User: The site on flavodoxin mixes greasy side chains with lysines and polar groups, spread over helix and loop. How does a small helical binder cover such a surface without leaving polar atoms stranded from water?

The target sequence is: MAKIYIAYGSVEGQTAHIADYIADVIRAHGHEAETADLKHSPGTIPDGQDGVIVAASIHVGKHEGYVADFVRDNREDLERLPSALVSVSLSAHSDEAGAESYVGKFEEETGWHPRHVAMFGGALLYTQYNFLKRQLMKKIVKSQGSQDLDTSRDYIYTEWDGVKHFTEEFLAAVTAPAGRNQPNLATTTDTSGSSPGSSA

The starting minibinder is: QTLYELADELLDLAVEIINTLSKDAIRRHREKFRELERAAEEIARRYGGSEGEEGAILKRGLQLFGQAVEIFKMIMEYVRNNQ

In silico complex, binder last:
């Protein structure tokens, strides 16, 4: 039985949903999971964890600052334990290079180079935006070739089977025999064909 | 040529700066940004004595334009910091 700590930052709530789902998958495999909302419960990784997942969303072109603070404050434990970054962005749906760029900047900013990185699509929550944010987001996604311009509805881009697969691969890495050391990029959200970049 | 239209034009400039991620885009659009600010100031000066419903419409439009300016400046700072 492994104990997994899932620390997350979420601006609009989709990353929190992804973290909760990851926890559910871990528990379904007979392991323990704890989620921590870093906006409200900053701190250190609890003792006795067998792995750590850090999930963060993109806000104004970068991951949340308080998530970066957590990673810097806990870097030794994150490098010692099996650990992963889950990066949530609109670019993960439509612009893989853009999503990879956000991850690269986060690694440079924090000094942490996770062995496992997953990139998942977020959401366009038009129905929850104020007037200016709704217009801005519509203009951004339109300029990048998206057809998801009906602002009377929300659009969810997260591929949940990919999240499950990543979680299962992460658990396999946590429970692997000691001394085995393999990079494991579990999943990116892969949009076949060309994908004009987008993210806000 | 309303304050809403000026705010909309400012959001278009912000989108171009985001899409190019370029200090050159900031420089190219500086004059247009100042033009939009001057147009908003002229509207405020021309109609600033209005009262009742017309004054309330002006106040809401100025608030909206100011919020668009804040968004634009935040995007400019983001682009500048990600060299």
């Amino acid at each position: 039985m492994a104990k997994i700590y899932i620390a997350y930052g979420s601006v609009e709530g989709q990353t929190a949903h992804i973290a909760d789902y990851i926890a559910d998958v871990i528990r379904a495999h007979g392991h323990e999971a704890e989620t921590a909302d870093l906006k409200h419960s900053p701190g250190t990784i609890p003792d006795g964890q067998d792995g750590v997942i850090v999930a963060a969303s993109i806000h104004v072109g970068k991951h949340e600052g308080y998530v970066a603070d957590f990673v810097r404050d806990n870097r030794e434990d994150l490098e010692r334990l099996p650990s992963a970054l889950v990066s949530v962005s609109l670019s993960a749906h439509s612009d893989e290079a853009g999503a990879e760029s956000y991850v690269g900047k986060f690694e440079e900013e924090t000094g942490w180079h996770p062995r496992h990185v997953a990139m998942f699509g977020g959401a366009l929550l038009y129905t929850q935006y104020n007037f200016l944010k709704r217009q801005l987001m519509k203009k951004i996604v339109k300029s990048q070739g998206s057809q998801d311009l009906d602002t009377s509805r929300d659009y969810i881009y997260t591929e949940w089977d990919g999240v499950k697969h990543f979680t299962e691969e992460f658990l396999a890495a946590v429970t692997a025999p000691a001394g085995r050391n393999q990079p494991n990029l579990a999943t990116t959200t892969d949009t076949s064909g060309s994908s004009p970049g987008s993210s806000a | 040529q309303t304050l809403y239209e000026l705010a909309d034009e400012l959001l278009d400039l912000a989108v171009e700066i985001i899409n190019t991620l370029s200090k050159d885009a900031i420089r190219r659009h500086r004059e247009k940004f100042r033009e939009l600010e001057r147009a908003a100031e002229e509207i405020a000066r021309r109609y600033g004595g209005s009262e009742g419903e017309e004054g309330a419409i002006l106040k809401r439009g100025l608030q909206l334009f100011g919020q668009a300016v804040e968004i634009f400046k935040m995007i400019m700072e983001y682009v500048r910091n990600n060299q």

Advisor: It has to balance burying nonpolar surface against finding partners for polar groups, here using its first and third helices. All structures and binding effects below come from modeling and have not been tested experimentally. Each variant is compared with the incumbent, the best design so far.

User: The binder's Y78, on helix 3, rests against the target's V60. What does Y to M at position 78 do?

Advisor: Predicted binding is stronger, and this variant becomes the incumbent. M78 keeps the V60 contact, while the binder's I75 reaches target L136 and its N82 hydrogen-bonds to the V60 backbone. Methionine may let the helix settle more closely against this loop.

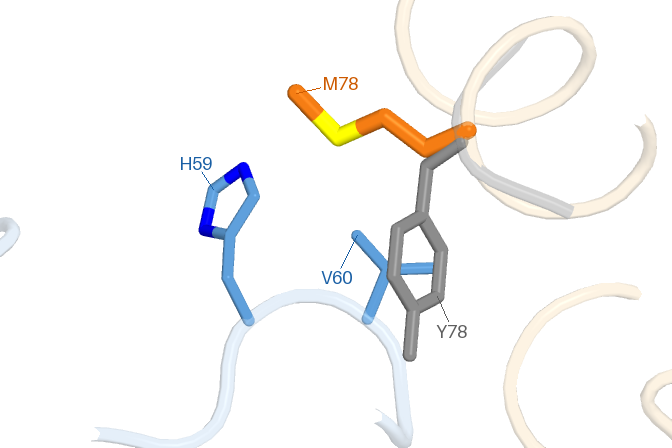
Y to M at binder position 78 near target H59 and V60, with the old binder overlaid on the new pose, the old side chain gray, the new one orange and target residues blue. In every panel, a dashed line is a polar contact in that particular model; some don't hold up in repeat predictions, and the text doesn't count them.

User: On helix 1, the binder's N19 hydrogen-bonds to target S143. What about N to S at position 19?

Advisor: Predicted affinity decreases, so N19 stays. Serine only grazes S143, and the binder's N82 loses contact with target K62. The shorter side chain probably cannot reach far enough to keep the hydrogen bond.

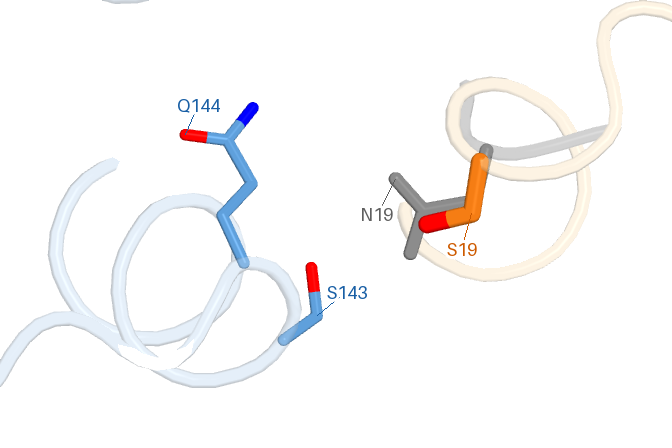
N to S at binder position 19, with target S143 and Q144.

User: Take L to Q at position 11, L to M at 21 and L to R at 64 together. L11 lies against target Q135, L136 and K139, L21 brushes V60 and G61, and L64 meets F131 and L132.

Advisor: The calculation strongly disfavors the combination, which is dropped. No reliable bound arrangement emerges. Making two packing leucines polar could be costly, but the three effects cannot be separated.

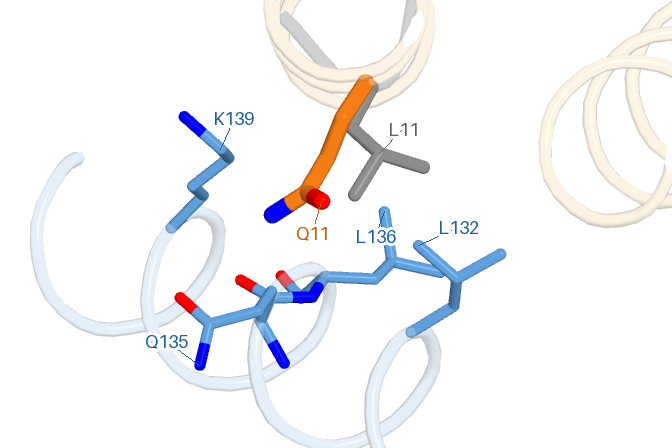
L to Q at binder position 11, overlaid on the earlier pose, with target L132, Q135, L136 and K139.

User: And L to Q at position 64 alone, where leucine touches target F131 and L132?

Advisor: Predicted binding is essentially unchanged, and the incumbent stands. Glutamine touches both residues too, suggesting that this contact does not require a fully nonpolar side chain.

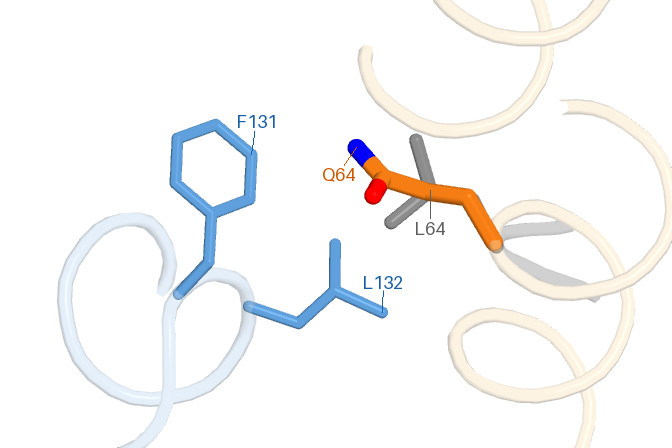
L to Q at binder position 64, with target F131 and L132.

User: The binder's D8 forms a salt bridge with target K139. How does D to Y at position 8 fare?

Advisor: Predicted affinity decreases sharply, so D8 is kept. The model cannot place this variant with confidence. Tyrosine removes the negative charge facing the lysine and adds bulk, and either could be responsible.

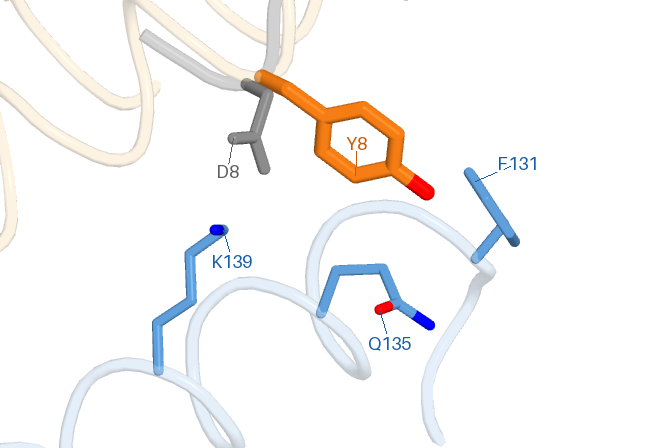
D to Y at binder position 8, with target F131, Q135 and K139.

User: One helical turn along, D12 pairs with the same lysine. What happens with D to Y at position 12?

Advisor: This is also heavily disfavored by the calculation, and D12 remains. Again the docking is uncertain. The two results suggest that one aspartate cannot cover for the other, although only tyrosine is tried in their place.

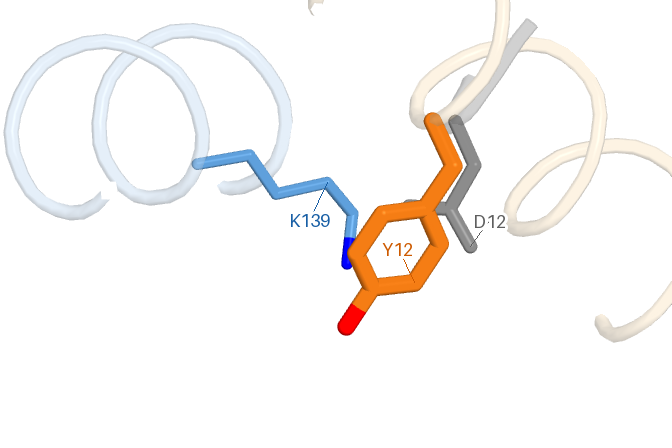
D to Y at binder position 12, with target K139.

User: Consider L to F at position 11, I to W at 18 and M to L at 78. The old residues contact target Q135, L136 and K139; I140; and V60, respectively.

Advisor: Predicted binding is much weaker, and none is carried forward. F11 trades Q135 for L132, W18 adds V60, and L78 touches H59 and V60. The binder's Q67 gains target L132, while its I75 loses L136. These contacts do not explain the decline, though the larger rings may fit poorly.

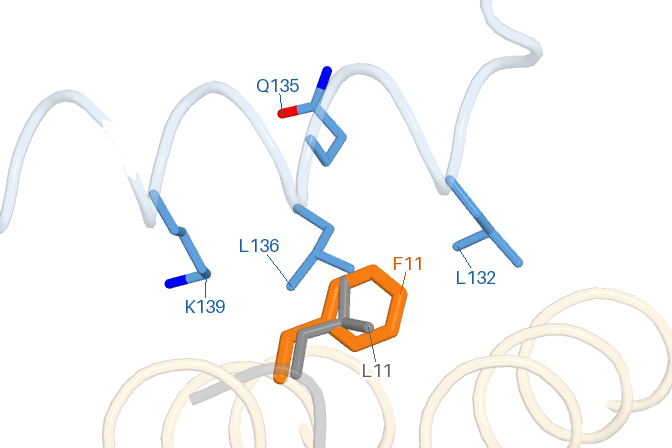
L to F at binder position 11, with target L132, Q135, L136 and K139.

User: The binder's A7 has no consistent contact with the target. What comes of A to L at position 7?

Advisor: The calculation favors it, making it the new incumbent. Leucine reaches target L132, plausibly covering nonpolar surface that alanine is too short to touch. The binder's A68 also meets L132 and its N19 gains a hydrogen bond to Q144, although L11 and I75 lose contact with L136.

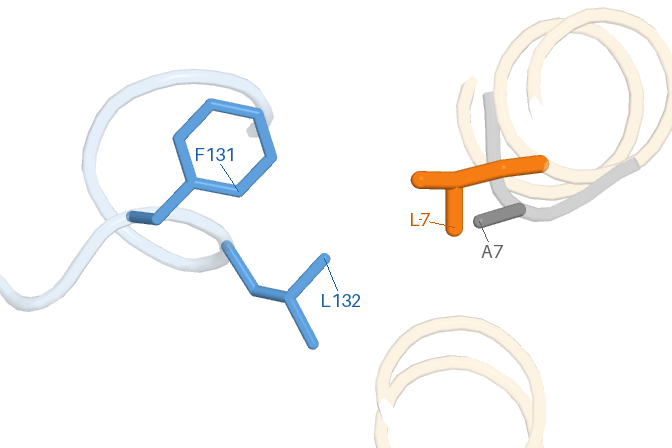
A to L at binder position 7, with target F131 and L132.

User: What about A to V at position 39, Q to E at 67 and M to F at 78? A39, on helix 2, makes no lasting target contact, Q67 touches L132, and M78 now touches H59 and V60.

Advisor: Predicted affinity increases, and all three enter the incumbent. E67 sits against target N130 and L132 and hydrogen-bonds to the backbone of F131 and L132. F78 contacts V60, G61 and P196, while V39 still has no steady partner. The binder's E70 gains a hydrogen bond to N130, I71 reaches K133 and L11 regains L136, though L64 and A68 leave L132 and N82 leaves K62.

A carboxylate suits exposed backbone NH groups near the start of a helix, and a phenyl ring suits valine and proline. Both may help, but no replacement can be credited individually.

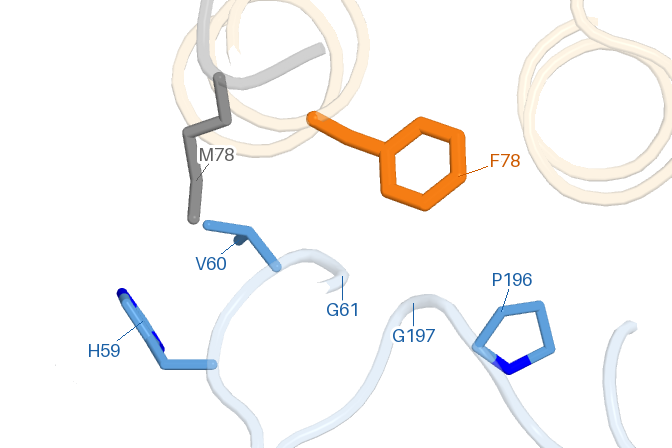
M to F at binder position 78, with target H59, V60, G61, P196 and G197.

User: The binder's V15 nestles against target K139 and I140. What is the effect of V to K at position 15?

Advisor: Predicted binding is far weaker, so valine stays. No dependable binding geometry is found. Lysine would put a long, positive side chain beside K139 and nonpolar I140, probably an unwelcome setting.

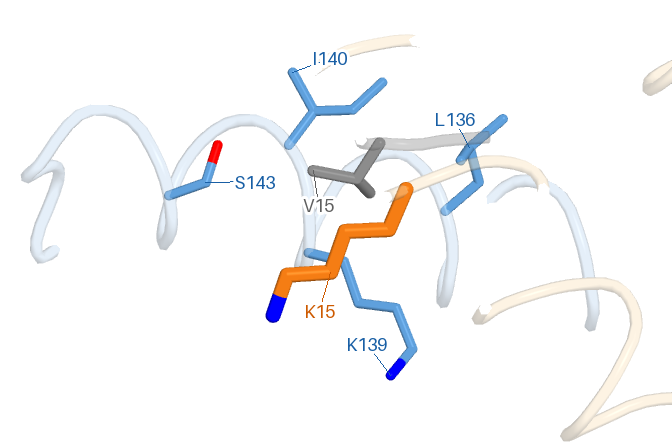
V to K at binder position 15, overlaid on the earlier pose, with target L136, K139, I140 and S143.

User: Suppose V to Y at position 15 comes with L to V at 64 and N to F at 82. V15 contacts target K139 and I140, L64 contacts F131, and N82 skims G61 and K105.

Advisor: The set is strongly disfavored by the calculation and discarded. Y15 keeps both contacts and hydrogen-bonds to S143, V64 only grazes L132, and F82 rests on G61. Meanwhile the binder's L11 loses Q135 and L136, and N19 loses its bond to S143. Tyrosine may crowd helix 1 out of place, though the other replacements could contribute.

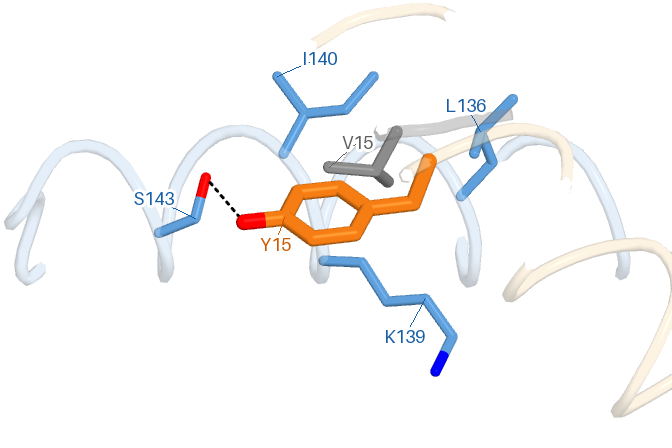
V to Y at binder position 15, with target L136, K139, I140 and S143.

User: How about N to S at position 82, given asparagine's faint contact with target G61 and K105?

Advisor: Predicted affinity holds about level, and the incumbent keeps N82. Serine just brushes K105. Neither side chain appears to contribute much at this edge.

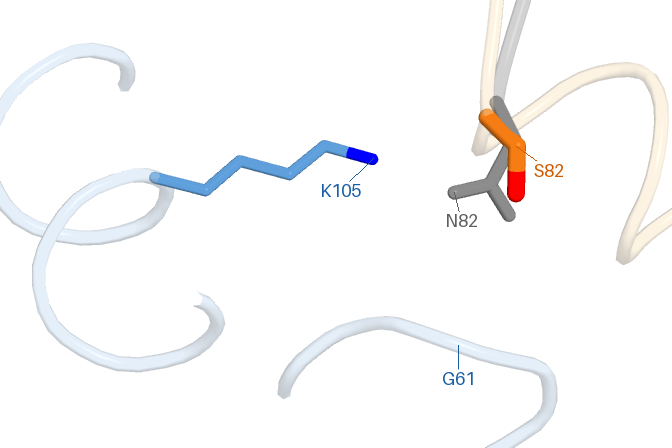
N to S at binder position 82, with target G61 and K105.

User: The binder's E77 leans on target V60. What does E to L at position 77 give?

Advisor: There is a large decrease in predicted affinity, so E77 is retained. Leucine makes no stable target contact, and the binder shifts. F78 and N82 engage target K62, but I18 loses I140, and E67 loses N130 and its bond to the F131 backbone. Glutamate may help set the binder's orientation, though the contacts do not show how.

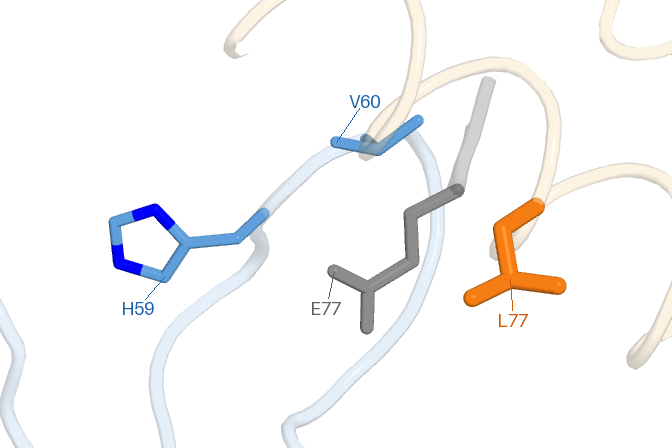
E to L at binder position 77, with target H59 and V60.

User: The binder's I71 touches target L132, K133 and L136. What about I to V at position 71?

Advisor: The calculation has no clear preference, so I71 stays. Valine keeps only L136, which suggests that the other two contacts add little.

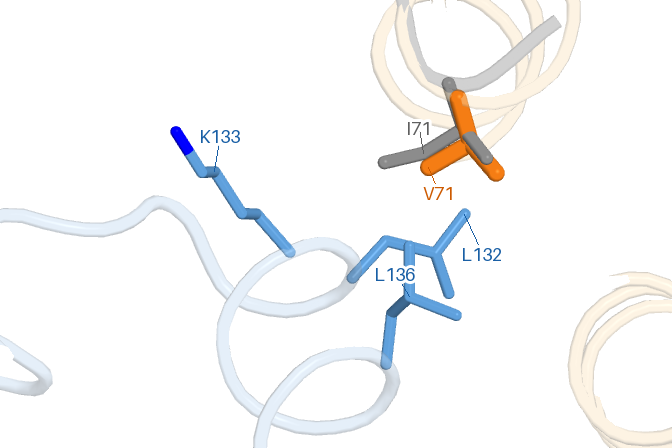
I to V at binder position 71, with target L132, K133 and L136.

User: Take E to M at position 67, E to Y at 70 and N to Y at 82. E67 touches target N130 and bonds to the F131 and L132 backbone, E70 bonds to N130, and N82 lightly touches G61 and K105.

Advisor: Predicted binding is much weaker, and the incumbent is unchanged. The variant has no trustworthy placement on the target. Losing both glutamates' hydrogen bonds is a plausible cause, but no replacement is isolated.

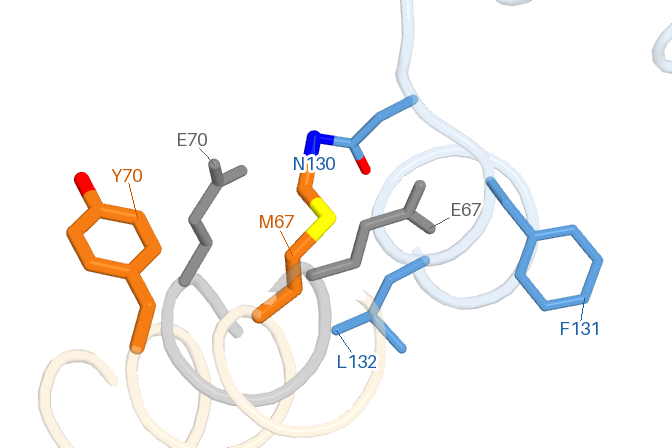
E to M at binder position 67 and E to Y at 70, with target N130, F131 and L132.

User: What of V to T at position 15, where valine meets target K139 and I140?

Advisor: The calculation disfavors it by a wide margin, and V15 is kept. The bound position becomes uncertain. Threonine has nearly valine's shape but swaps a methyl for a hydroxyl, so this spot probably needs nonpolar character as well as a good fit.

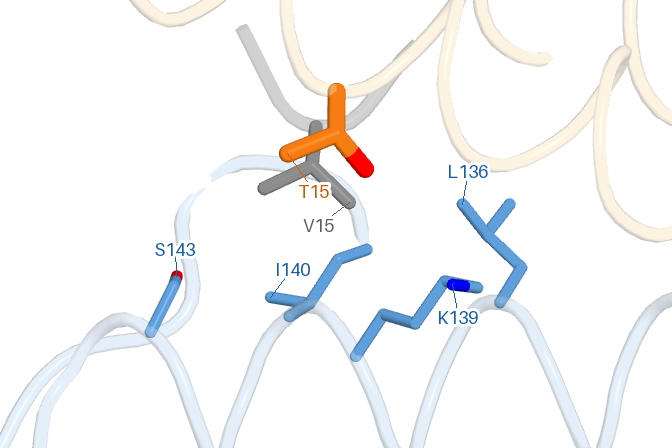
V to T at binder position 15, overlaid on the earlier pose, with target L136, K139, I140 and S143.

User: The binder's L64 lies against target F131. How does L to F at position 64 compare?

Advisor: Predicted binding stays about the same, and leucine remains. Phenylalanine also contacts F131, with no evident benefit from pairing the rings. Together with the glutamine result, this suggests a tolerant position.

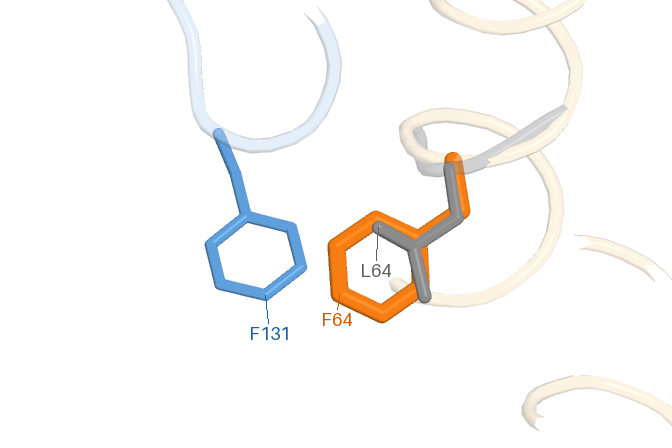
L to F at binder position 64, with target F131.

User: Which design comes out best, and what does this target want from a binder?

Advisor: The best design is: QTLYELLDELLDLAVEIINTLSKDAIRRHREKFRELERVAEEIARRYGGSEGEEGAILKRGLQLFGEAVEIFKMIMEFVRNNQ

It carries L7, V39, E67 and F78. Its predicted binding is far stronger than the starting design's, and its interface is modeled with confidence.

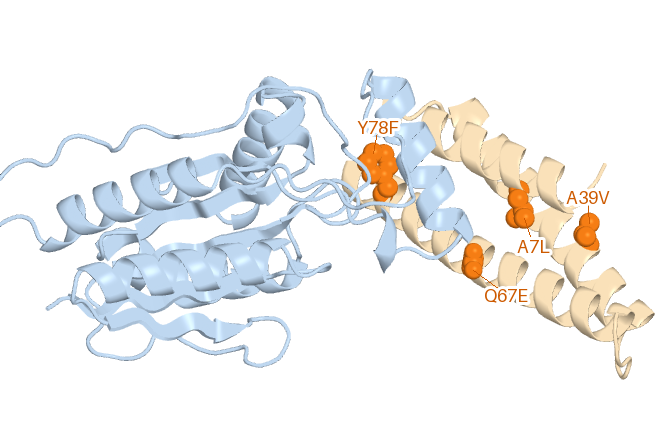
The final complex, with the target pale blue, the binder pale orange and side chains that differ from the start shown as orange spheres.

On binder helix 1, the predictions favor aspartates at 8 and 12 for target K139, leucine at 7 for L132, compact nonpolar valine at 15 against K139 and I140, and asparagine at 19 for S143 and Q144. L11 and I18 continue the nonpolar stripe, though they are replaced only in combinations.

On helix 3, the favored design uses E67 and E70 to hydrogen-bond around target N130 to L132, and F78 to cover V60, G61 and P196, with support for these coming from grouped replacements. E77 is preferred over leucine. M74 also contacts V60, and N81 bonds to its backbone. Positions 64, 71 and 82 accept the single replacements tried, without gain.

The predictions argue against trading either aspartate for tyrosine, putting charge or a hydroxyl at 15, shortening N19, or assuming that larger, greasier side chains will fit better.